The target was a response regulator receiver domain-containing protein from Sphingomonadaceae: MQGRKNSARGKATVLVVEDELFVRMIAVDAIEDAGYATIEAQDADQALILLEVHDEIDLVFTDIKMPGTIDGLGLALRVRERWPGLPLILTSGHLRQEDATVPASVPFLQKPYRAATLLAELARLLD

The starting binder was an antibody Fv: VH: QITLKESGPTLVKPTQTLTLTCTVSGFSLTDYFVHWIRQPPGKALEWLGVIDRMSRKGYNAAFMSRLTITKDNSKNQVVLTMNNMDPVDTATYYCARMDLNMPGLDYWGQGTLVTVSS VL: DIQMTQSPSSLSASVGDRVTITCKASQDVSDSLAWYQQKPGKAPKLLIYDASSRYTGVPDRFSGSGYGTDFTFTISSLQPEDIATYFCQQYKYSPPTFGQGTKLEIK

Structure prediction before any mutation:
């Protein structure tokens, strides 16, 4: 099993990108309760900076609708270009009948999501 | 019945450390976040901090150098410790819970007035 | 810190009146806004969360609307028991911040 090189450096690390304070705290709490480490960002610009300096990030979990120069879909495109193979999960509280378009190949969680659903996606993508 | 109750000293001298205990009933601290908020007389509410289910803390930057929040899930207690008290810290102190599916503070304690004076 | 500015600071109205209170955030807080009712000597009670969602058990006469920076709280038909101070709170950015309050009285 060659996909387990991270065992030497400990638990997998999730970058949580969420502009809403309490929602971000809830997500971080659930992810760390499951045994993962977290790094937090409040917008896509901050997330890109953290990705450049933290090579231990194993997955990006991002809200779609966020303030800043780009939104979460823009972040996902940048991650796919610059860190190919880095898993992504998108989340949104708004219905997709608005302007947002979710790529079919990227896992998506509609808010409010159950912690169990998020954790199942993390296990699937990081195992 | 969901309740939160703040307890501790009602009078503290300047420079002393305040310790307040929030005792909860009707829900588990393994399932909800608990926040601390205060209200100085005649002024707006001020958020102090929060403790999550995993005992991670978030603090208001204005207070973080002298603020500690801890909890004991088995005792149903959340403890606020605030060092170096000053008369401007005179306020009613509340604990409140946050539902994980709804980010508002749905249940609050009745509050305890803490007076800081010589 | 995000400044929350409420208008008016105080309000006097008759039973049955429609009451409107506004809250303006100094920055975009999306719909991460709650409204609380606080009666003298009591803890605040949650009425509205996520700008427009009524908390369980809150009467239909209470409603909220808005997104971004401008928010409105409405009591459709004022009742005597609605005498209180009403606060908004944003919870998008740390620290969560509260409005100064609107004191509502019955004339």
């Amino acid at each position: 099993m060659q996909g387990r090189k991270n065992s030497a450096r400990g638990k997998a690390t999730v970058l949580v990108v969420e502009d809403e304070l309490f929602v971000r705290m809830i997500a971080v709490d659930a992810i760390e309760d499951a045994g993962y480490a977290t790094i937090e960002a409040q917008d896509a610009d901050q997330a890109l900076i953290l990705l450049e300096v933290h090579d231990e990030i194993d997955l990006v979990f991002t809200d779609i609708k966020m303030p800043g120069t780009i939104d979460g879909l823009g972040l996902a495109l940048r991650v796919r270009e610059r860190w190919p193979g880095l898993p992504l999960i998108l989340t949104s509280g708004h219905l997709r009948q608005e302007d947002a378009t979710v790529p079919a190949s990227v896992p998506f969680l509609q808010k409010p999501y159950r912690a169990a659903t998020l954790l199942a996606e993390l296990a699937r993508l990081l195992d | 019945q969901i309740t939160l109750k703040e307890s501790g000293p009602t009078l503290v001298k300047p420079t002393q450390t305040l310790t307040l205990t929030c005792t909860v009933s009707g829900f588990s601290l393994t399932d909800y976040f608990v926040h601390w908020i205060r209200q100085p007389p005649g002024k707006a509410l001020e958020w102090l901090g929060v403790i999550d289910r995993m005992s991670r803390k978030g603090y208001n930057a204005a207070f973080m150098s002298r603020l500690t929040i801890t909890k004991d899930n088995s005792k149903n207690q959340v403890v606020l410790t605030m060092n170096n008290m000053d008369p401007v810290d005179t306020a009613t102190y509340y604990c409140a819970r946050m539902d994980l599916n709804m980010p508002g503070l749905d249940y609050w304690g009745q509050g305890t007035l803490v007076t800081v004076s010589s | 810190d995000i400044q929350m500015t409420q208008s008016p600071s105080s309000l006097s109205a008759s039973v049955g009146d429609r009451v409107t209170i506004t809250c303006k955030a100094s920055q975009d807080v999306s719909d991460s806004l709650a409204w609380y009712q606080q009666k003298p000597g009591k803890a605040p009670k949650l009425l509205i969360y996520d700008a427009s969602s009524r908390y369980t058990g809150v009467p239909d006469r209470f409603s909220g609307s808005g997104y971004g920076t401008d928010f409105t709280f409405t009591i459709s038909s004022l009742q005597p028991e609605d005498i209180a101070t009403y606060f908004c709170q944003q919870y998008k950015y740390s620290p969560p911040t509260f409005g100064q309050g609107t004191k509502l009285e019955i004339k």

The site lay mostly on helical surface, where hydrophobic Leu21, Phe22, Met25, Ile26 and Val28 ran alongside Arg24 and the acidic Asp29, Glu32 and Asp33. Loops supplied Asp19, Glu20, Pro67 and His94.

I'll mark the binder's heavy and light chains H: and L:, numbering each sequentially, and leave target residues unprefixed. Every complex was modeled and every outcome predicted from those models, with nothing measured.

## Round 1: Three heavy-chain positions

H:F33E, H:H35V and H:M98Y together gave a predicted loss against the start. In CDR-H1, H:Phe33 had rested on Met25, Ile26 and Asp29, and H:His35 on Phe22; in CDR-H3, H:Met98 had touched Phe22 and Ile26. The variant had no reliable pose, and we can't apportion the blame.

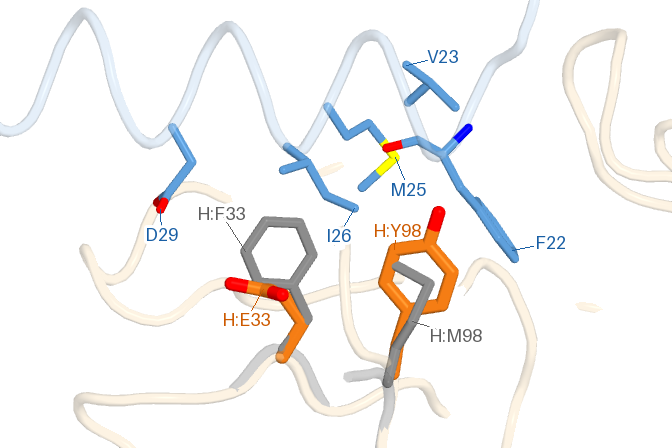
H:M98Y and H:F33E are laid onto the earlier pose, old side chains gray and new orange, with target Phe22, Met25, Ile26 and Asp29 in blue. Dashes in these pictures mark polar contacts in a single prediction; the discussion ignores those that don't recur across predictions.

## Round 2: Serine at H:53

H:R53S, in CDR-H2, scored level with the start. The arginine had formed salt bridges with Asp29 and Asp33 and a backbone hydrogen bond to Asp29. Serine made no lasting contact, and the binder sat differently.

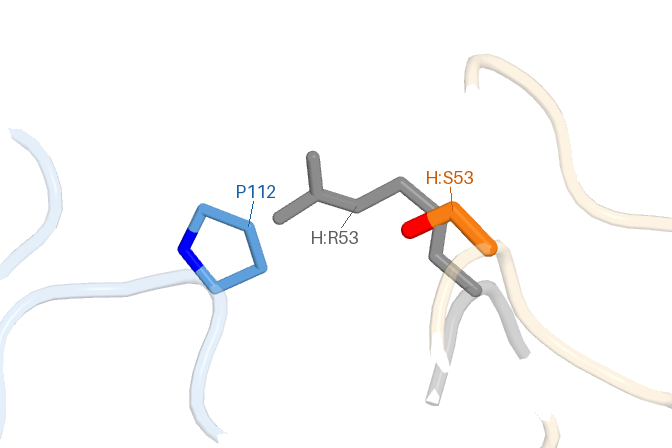
H:R53S appears with target Pro112, the old binder laid onto the new pose.

## Round 3: Alanine at H:53

H:R53A left predicted affinity about unchanged. Again the arginine's contacts vanished and the pose differed, so neither round cleanly revealed what those salt bridges were worth.

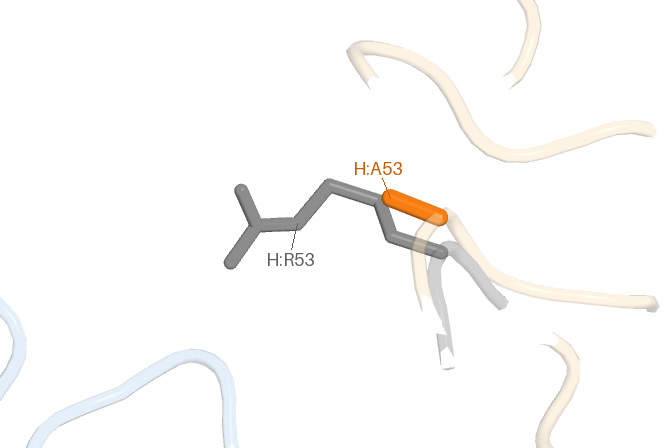
H:R53A is shown with the old binder laid onto the new pose and no target residue close enough to draw.

## Round 4: Asparagine at H:33

H:F33N was predicted to weaken binding. No trustworthy pose emerged, but a small polar amide was presumably a poor substitute for a ring covering Met25 and Ile26.

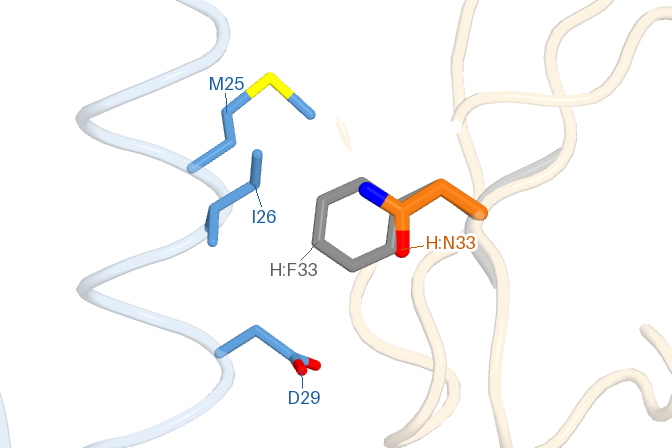
H:F33N is laid onto the earlier pose beside target Met25, Ile26 and Asp29.

## Round 5: Arginine at H:98

With H:M98R, predicted affinity fell, leaving the start as the running best. The variant's placement was uncertain. Methionine had lain against Phe22 and Ile26, where burying a charge would probably be costly.

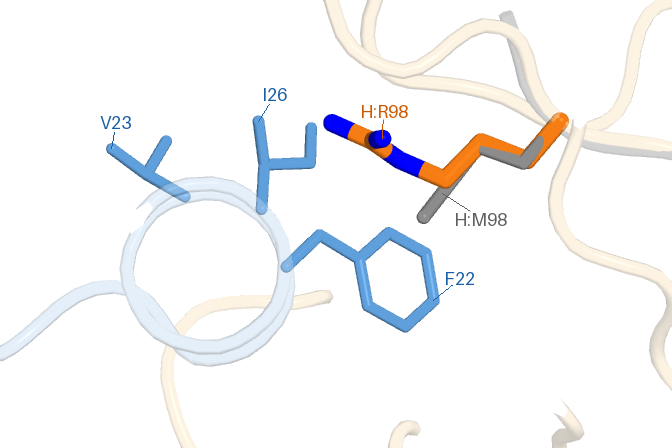
H:M98R is laid onto the earlier pose near target Phe22, Val23 and Ile26.

## Round 6: Glutamate at H:58

H:G58E, in CDR-H2, brought a large predicted gain and became the running best. Glycine had made no consistent contact, whereas glutamate reached Leu21 and Met25. It formed no salt bridge with the target, so the benefit probably came from its carbon atoms covering hydrophobic surface. That apparently outweighed losing the backbone hydrogen bond between L:Tyr91 and Leu21.

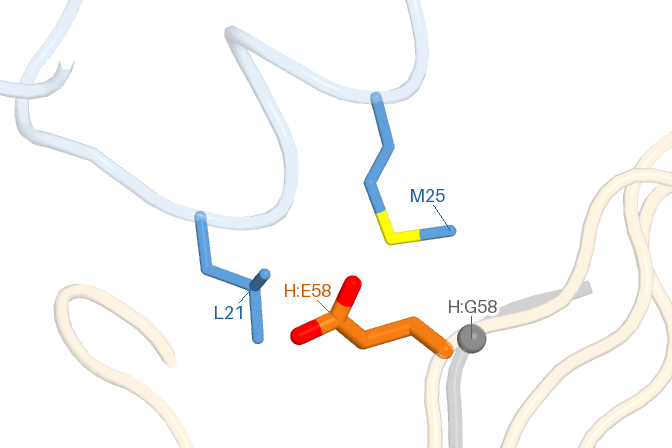
H:G58E is shown with target Leu21 and Met25.

## Round 7: CDR-H2 and CDR-L3

H:R53Q, H:E58G and L:K92R scored below the running best. The pose shifted: H:Gln53 lost the arginine's salt bridges, and H:Gly58 only grazed the target. L:Lys92 had paired with Asp19 and bonded to Leu21's backbone, while L:Arg92 met Arg24 and Gln42 instead. Removing H:Glu58 likely contributed, given round 6.

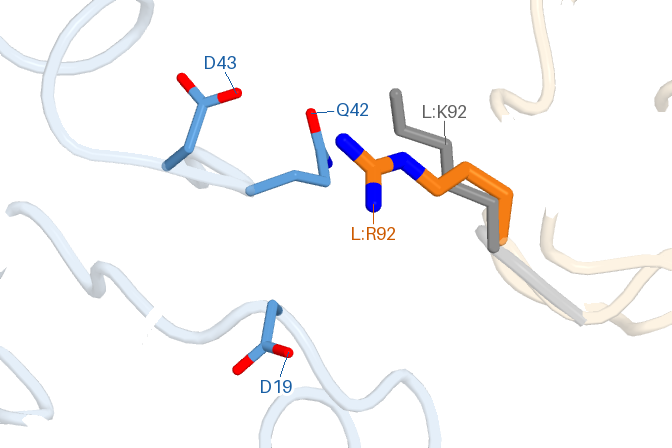
L:K92R appears with target Asp19, Gln42 and Asp43, the old binder laid onto the new pose.

## Round 8: Around Phe22

H:P103A in CDR-H3, with L:Y91E and L:P96Y in CDR-L3, produced a large predicted loss. All three original residues had touched Phe22, and L:Pro96 also Leu21. Added charge and bulk may have spoiled that enclosure, though there was no dependable pose to inspect.

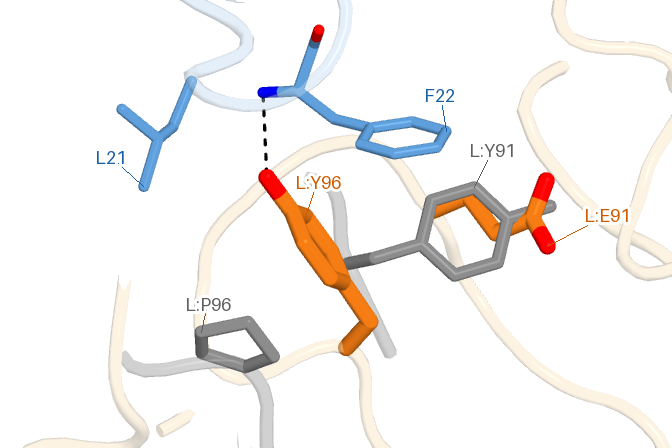
L:P96Y and L:Y91E are shown with target Leu21 and Phe22.

## Round 9: Three loops

H:E58I, H:M98D and L:S30H scored far below the running best, without a convincing pose. H:Glu58 and H:Met98 had both covered hydrophobic surface, while L:Ser30 in CDR-L1 had merely brushed Glu20. Charge at H:98 was again a suspect, but it wasn't isolated here.

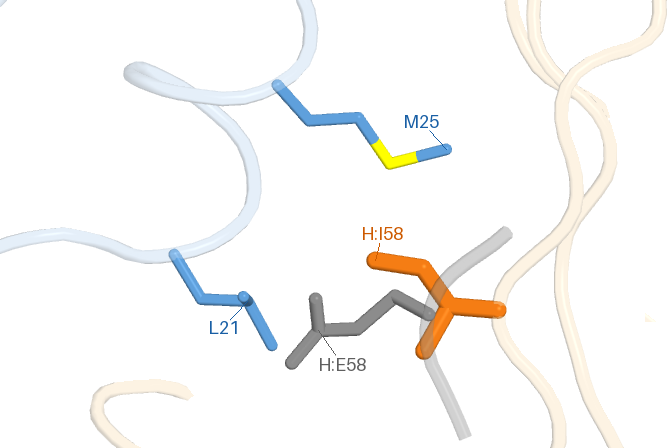
H:E58I appears beside target Leu21 and Met25.

## Round 10: Leucine at L:91

L:Y91L made little difference to predicted affinity, and the running best stood. Leucine leaned on Phe22 as tyrosine had, suggesting that a ring was unnecessary. Elsewhere, H:Met98 lost touch with Ile26, and H:Pro103 with Phe22.

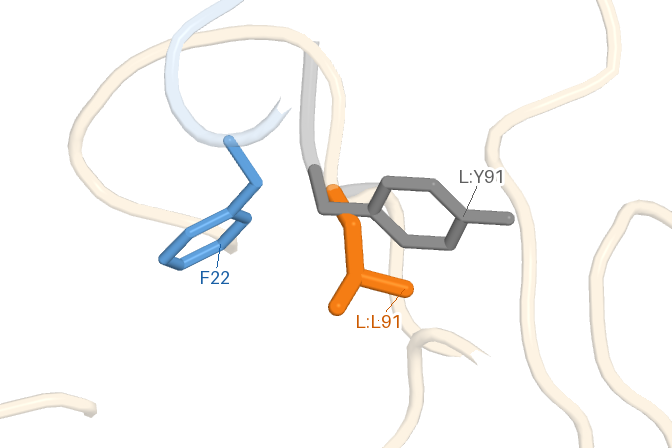
L:Y91L is shown against target Phe22.

## Round 11: H:53, L:92 and L:94

Predicted affinity fell sharply with H:R53K, L:K92Y and L:S94R. H:53 stayed positive, but tyrosine could not replace L:Lys92's salt bridge to Asp19, and arginine may have crowded Leu21 where small L:Ser94 had fitted. The pose was too uncertain to check either idea.

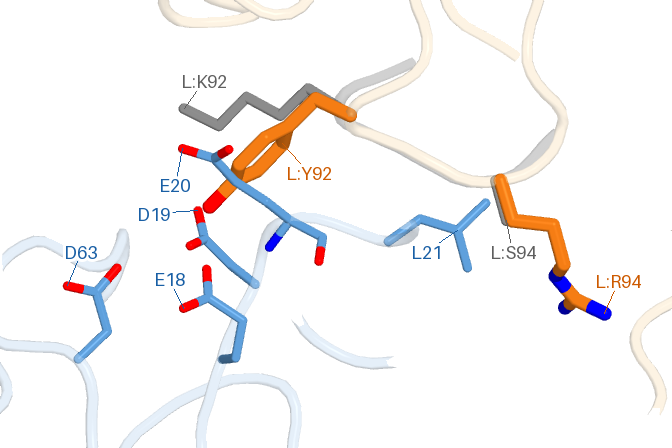
L:K92Y and L:S94R are laid onto the earlier pose near target Asp19, Glu20 and Leu21.

## Round 12: H:53, H:56 and L:91

H:R53V, H:R56N and L:Y91L were predicted to strengthen binding, and all three joined the running best. H:Val53 gave up the arginine's salt bridges but still touched Asp29. H:Asn56 exchanged salt bridges with Glu32 and Glu40 for hydrogen bonds to Asp29 and Glu32. L:Leu91 stayed on Phe22, which H:Phe33 now reached as it left Ile26 and Asp29.

Since L:Y91L alone had been neutral, the shorter CDR-H2 side chains may have let the loop settle better, though no single change can take the credit.

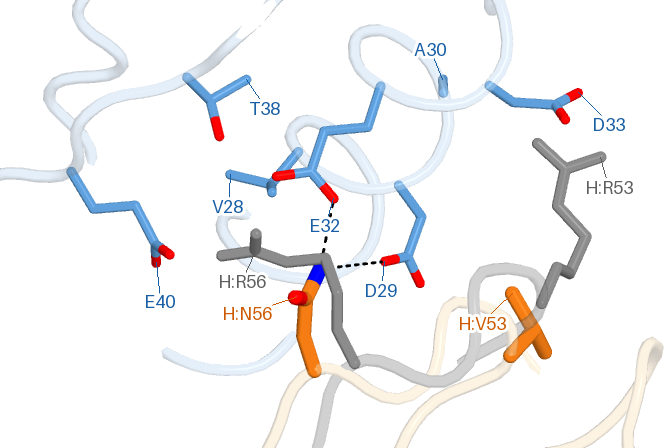
H:R56N and H:R53V appear with target Val28, Asp29, Glu32, Asp33 and Glu40.

## Round 13: H:54, L:91 and L:94

H:M54V, L:L91F and L:S94P led to a large predicted loss. H:Met54 had spanned Asp29, Glu32 and Asp33, whereas valine reached only Asp29. The two light-chain positions kept their partners, Phe22 and Leu21, but L:Pro96 left Leu21 and H:Asn56 lost its bond to Asp29. Shorter reach at H:54 was one plausible cause.

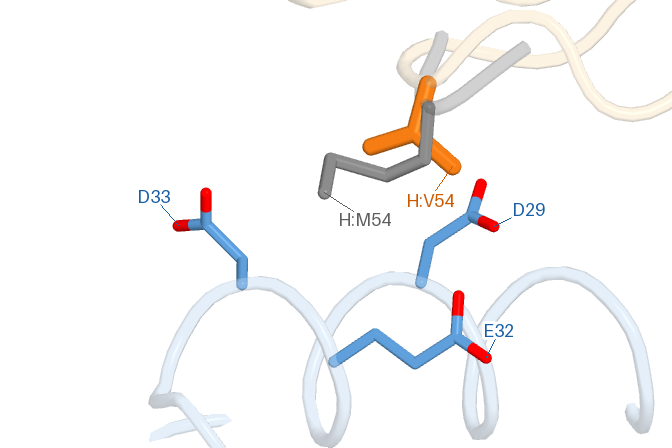
H:M54V is shown with target Asp29, Glu32 and Asp33.

## Round 14: Methionine at L:92

L:K92M scored below the running best. Methionine kept the Glu20 contact and the backbone bond to Leu21, and also touched Asp19. However, hydrogen bonds from L:Tyr93 to Asp19 and H:Asn56 to Glu32 disappeared. Lysine's charge probably suited this acidic loop, even though it formed no salt bridge in the running best.

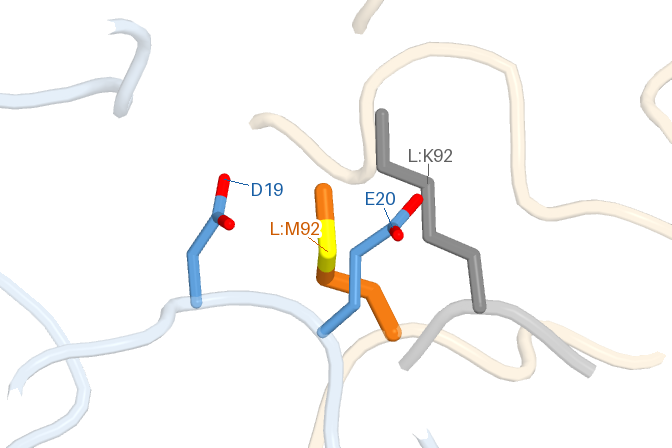
L:K92M appears beside target Asp19 and Glu20.

## Round 15: Serine at H:52

With H:D52S, in CDR-H2, predicted affinity rose, and the change was carried forward. Aspartate had touched Met25 and held its negative charge close to Asp29. Serine hydrogen-bonded to Asp29 instead, plausibly turning repulsion into attraction. H:Val53 also gained a backbone bond to Asp29, while H:Phe33 regained Ile26 and H:Val50 reached Phe22.

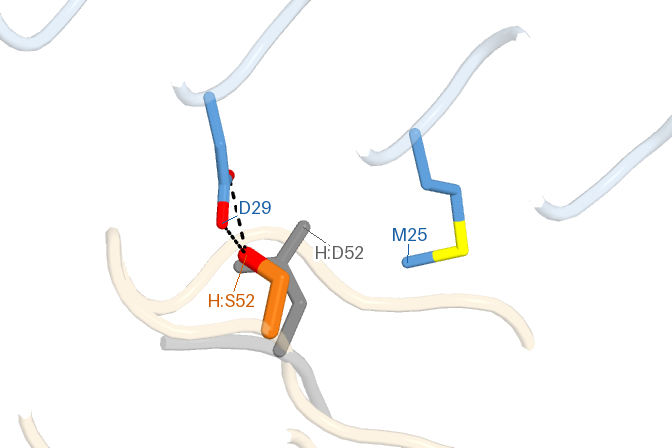
H:D52S is shown with target Met25 and Asp29.

## Round 16: Arginine at L:32

L:S32R, in CDR-L1, scored about even with the running best and wasn't kept. A hydrogen bond to Glu20 became a salt bridge. Perhaps the cost of desolvating and ordering arginine cancelled the extra attraction.

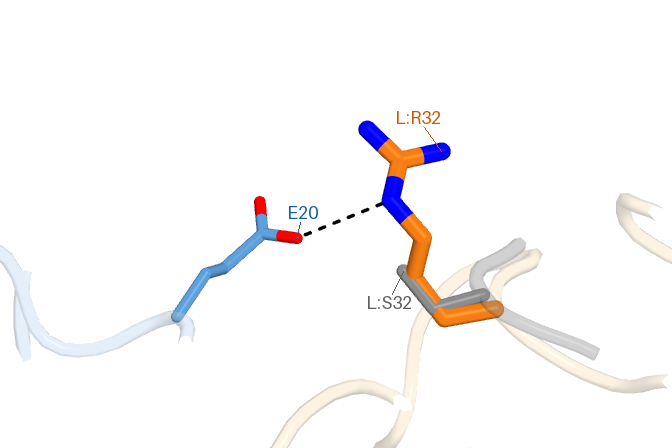
L:S32R appears next to target Glu20.

## Round 17: Glutamate at H:100

H:L100E, in CDR-H3, gave neither a clear predicted gain nor a loss, so leucine stayed. Both side chains lay against Ile26; the contacts didn't explain why charge was tolerated here.

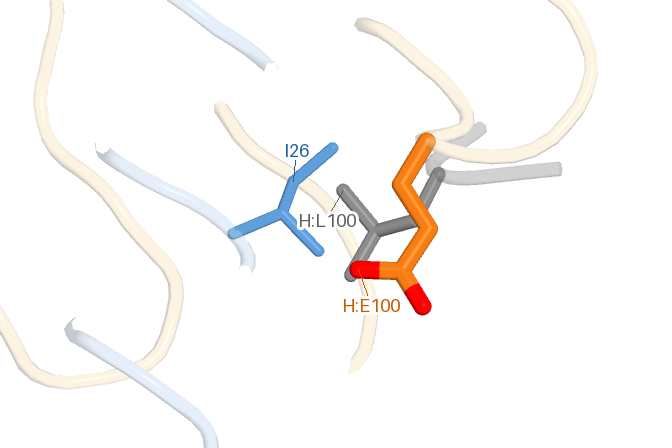
H:L100E is shown beside target Ile26.

## The final design and the site's preferences

The overall best came from round 15: VH: QITLKESGPTLVKPTQTLTLTCTVSGFSLTDYFVHWIRQPPGKALEWLGVISVMSNKEYNAAFMSRLTITKDNSKNQVVLTMNNMDPVDTATYYCARMDLNMPGLDYWGQGTLVTVSS VL: DIQMTQSPSSLSASVGDRVTITCKASQDVSDSLAWYQQKPGKAPKLLIYDASSRYTGVPDRFSGSGYGTDFTFTISSLQPEDIATYFCQQLKYSPPTFGQGTKLEIK

It carried H:D52S, H:R53V, H:R56N, H:G58E and L:Y91L, and scored far above the start, with a confidently modeled interface.

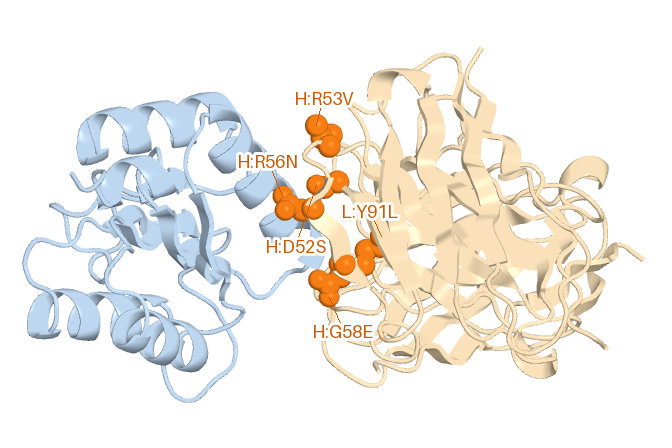
The whole final complex shows the target in pale blue, the binder in pale orange, and side chains differing from the start as orange spheres.

So what did this target want? The predictions favored close cover over Leu21, Phe22, Met25 and Ile26: an aromatic H:Phe33, an uncharged H:Met98, leucine or tyrosine at L:91, and a side chain with reach at H:58, where glutamate far outdid glycine. H:His35, H:Val50, L:Ser94 and L:Pro96 surrounded the same patch.

Along Asp29, Glu32 and Asp33, they favored neutral hydrogen-bonding partners, H:Ser52 and H:Asn56, alongside H:Val53 and the long H:Met54, although only the serine was tested alone. Near Asp19 and Glu20, they preferred lysine to methionine at L:92.

They argued against a small polar residue at H:33, charge at H:98, and an acid at H:52 facing Asp29. And however acidic this site looked, an extra salt bridge was no guarantee of a predicted gain.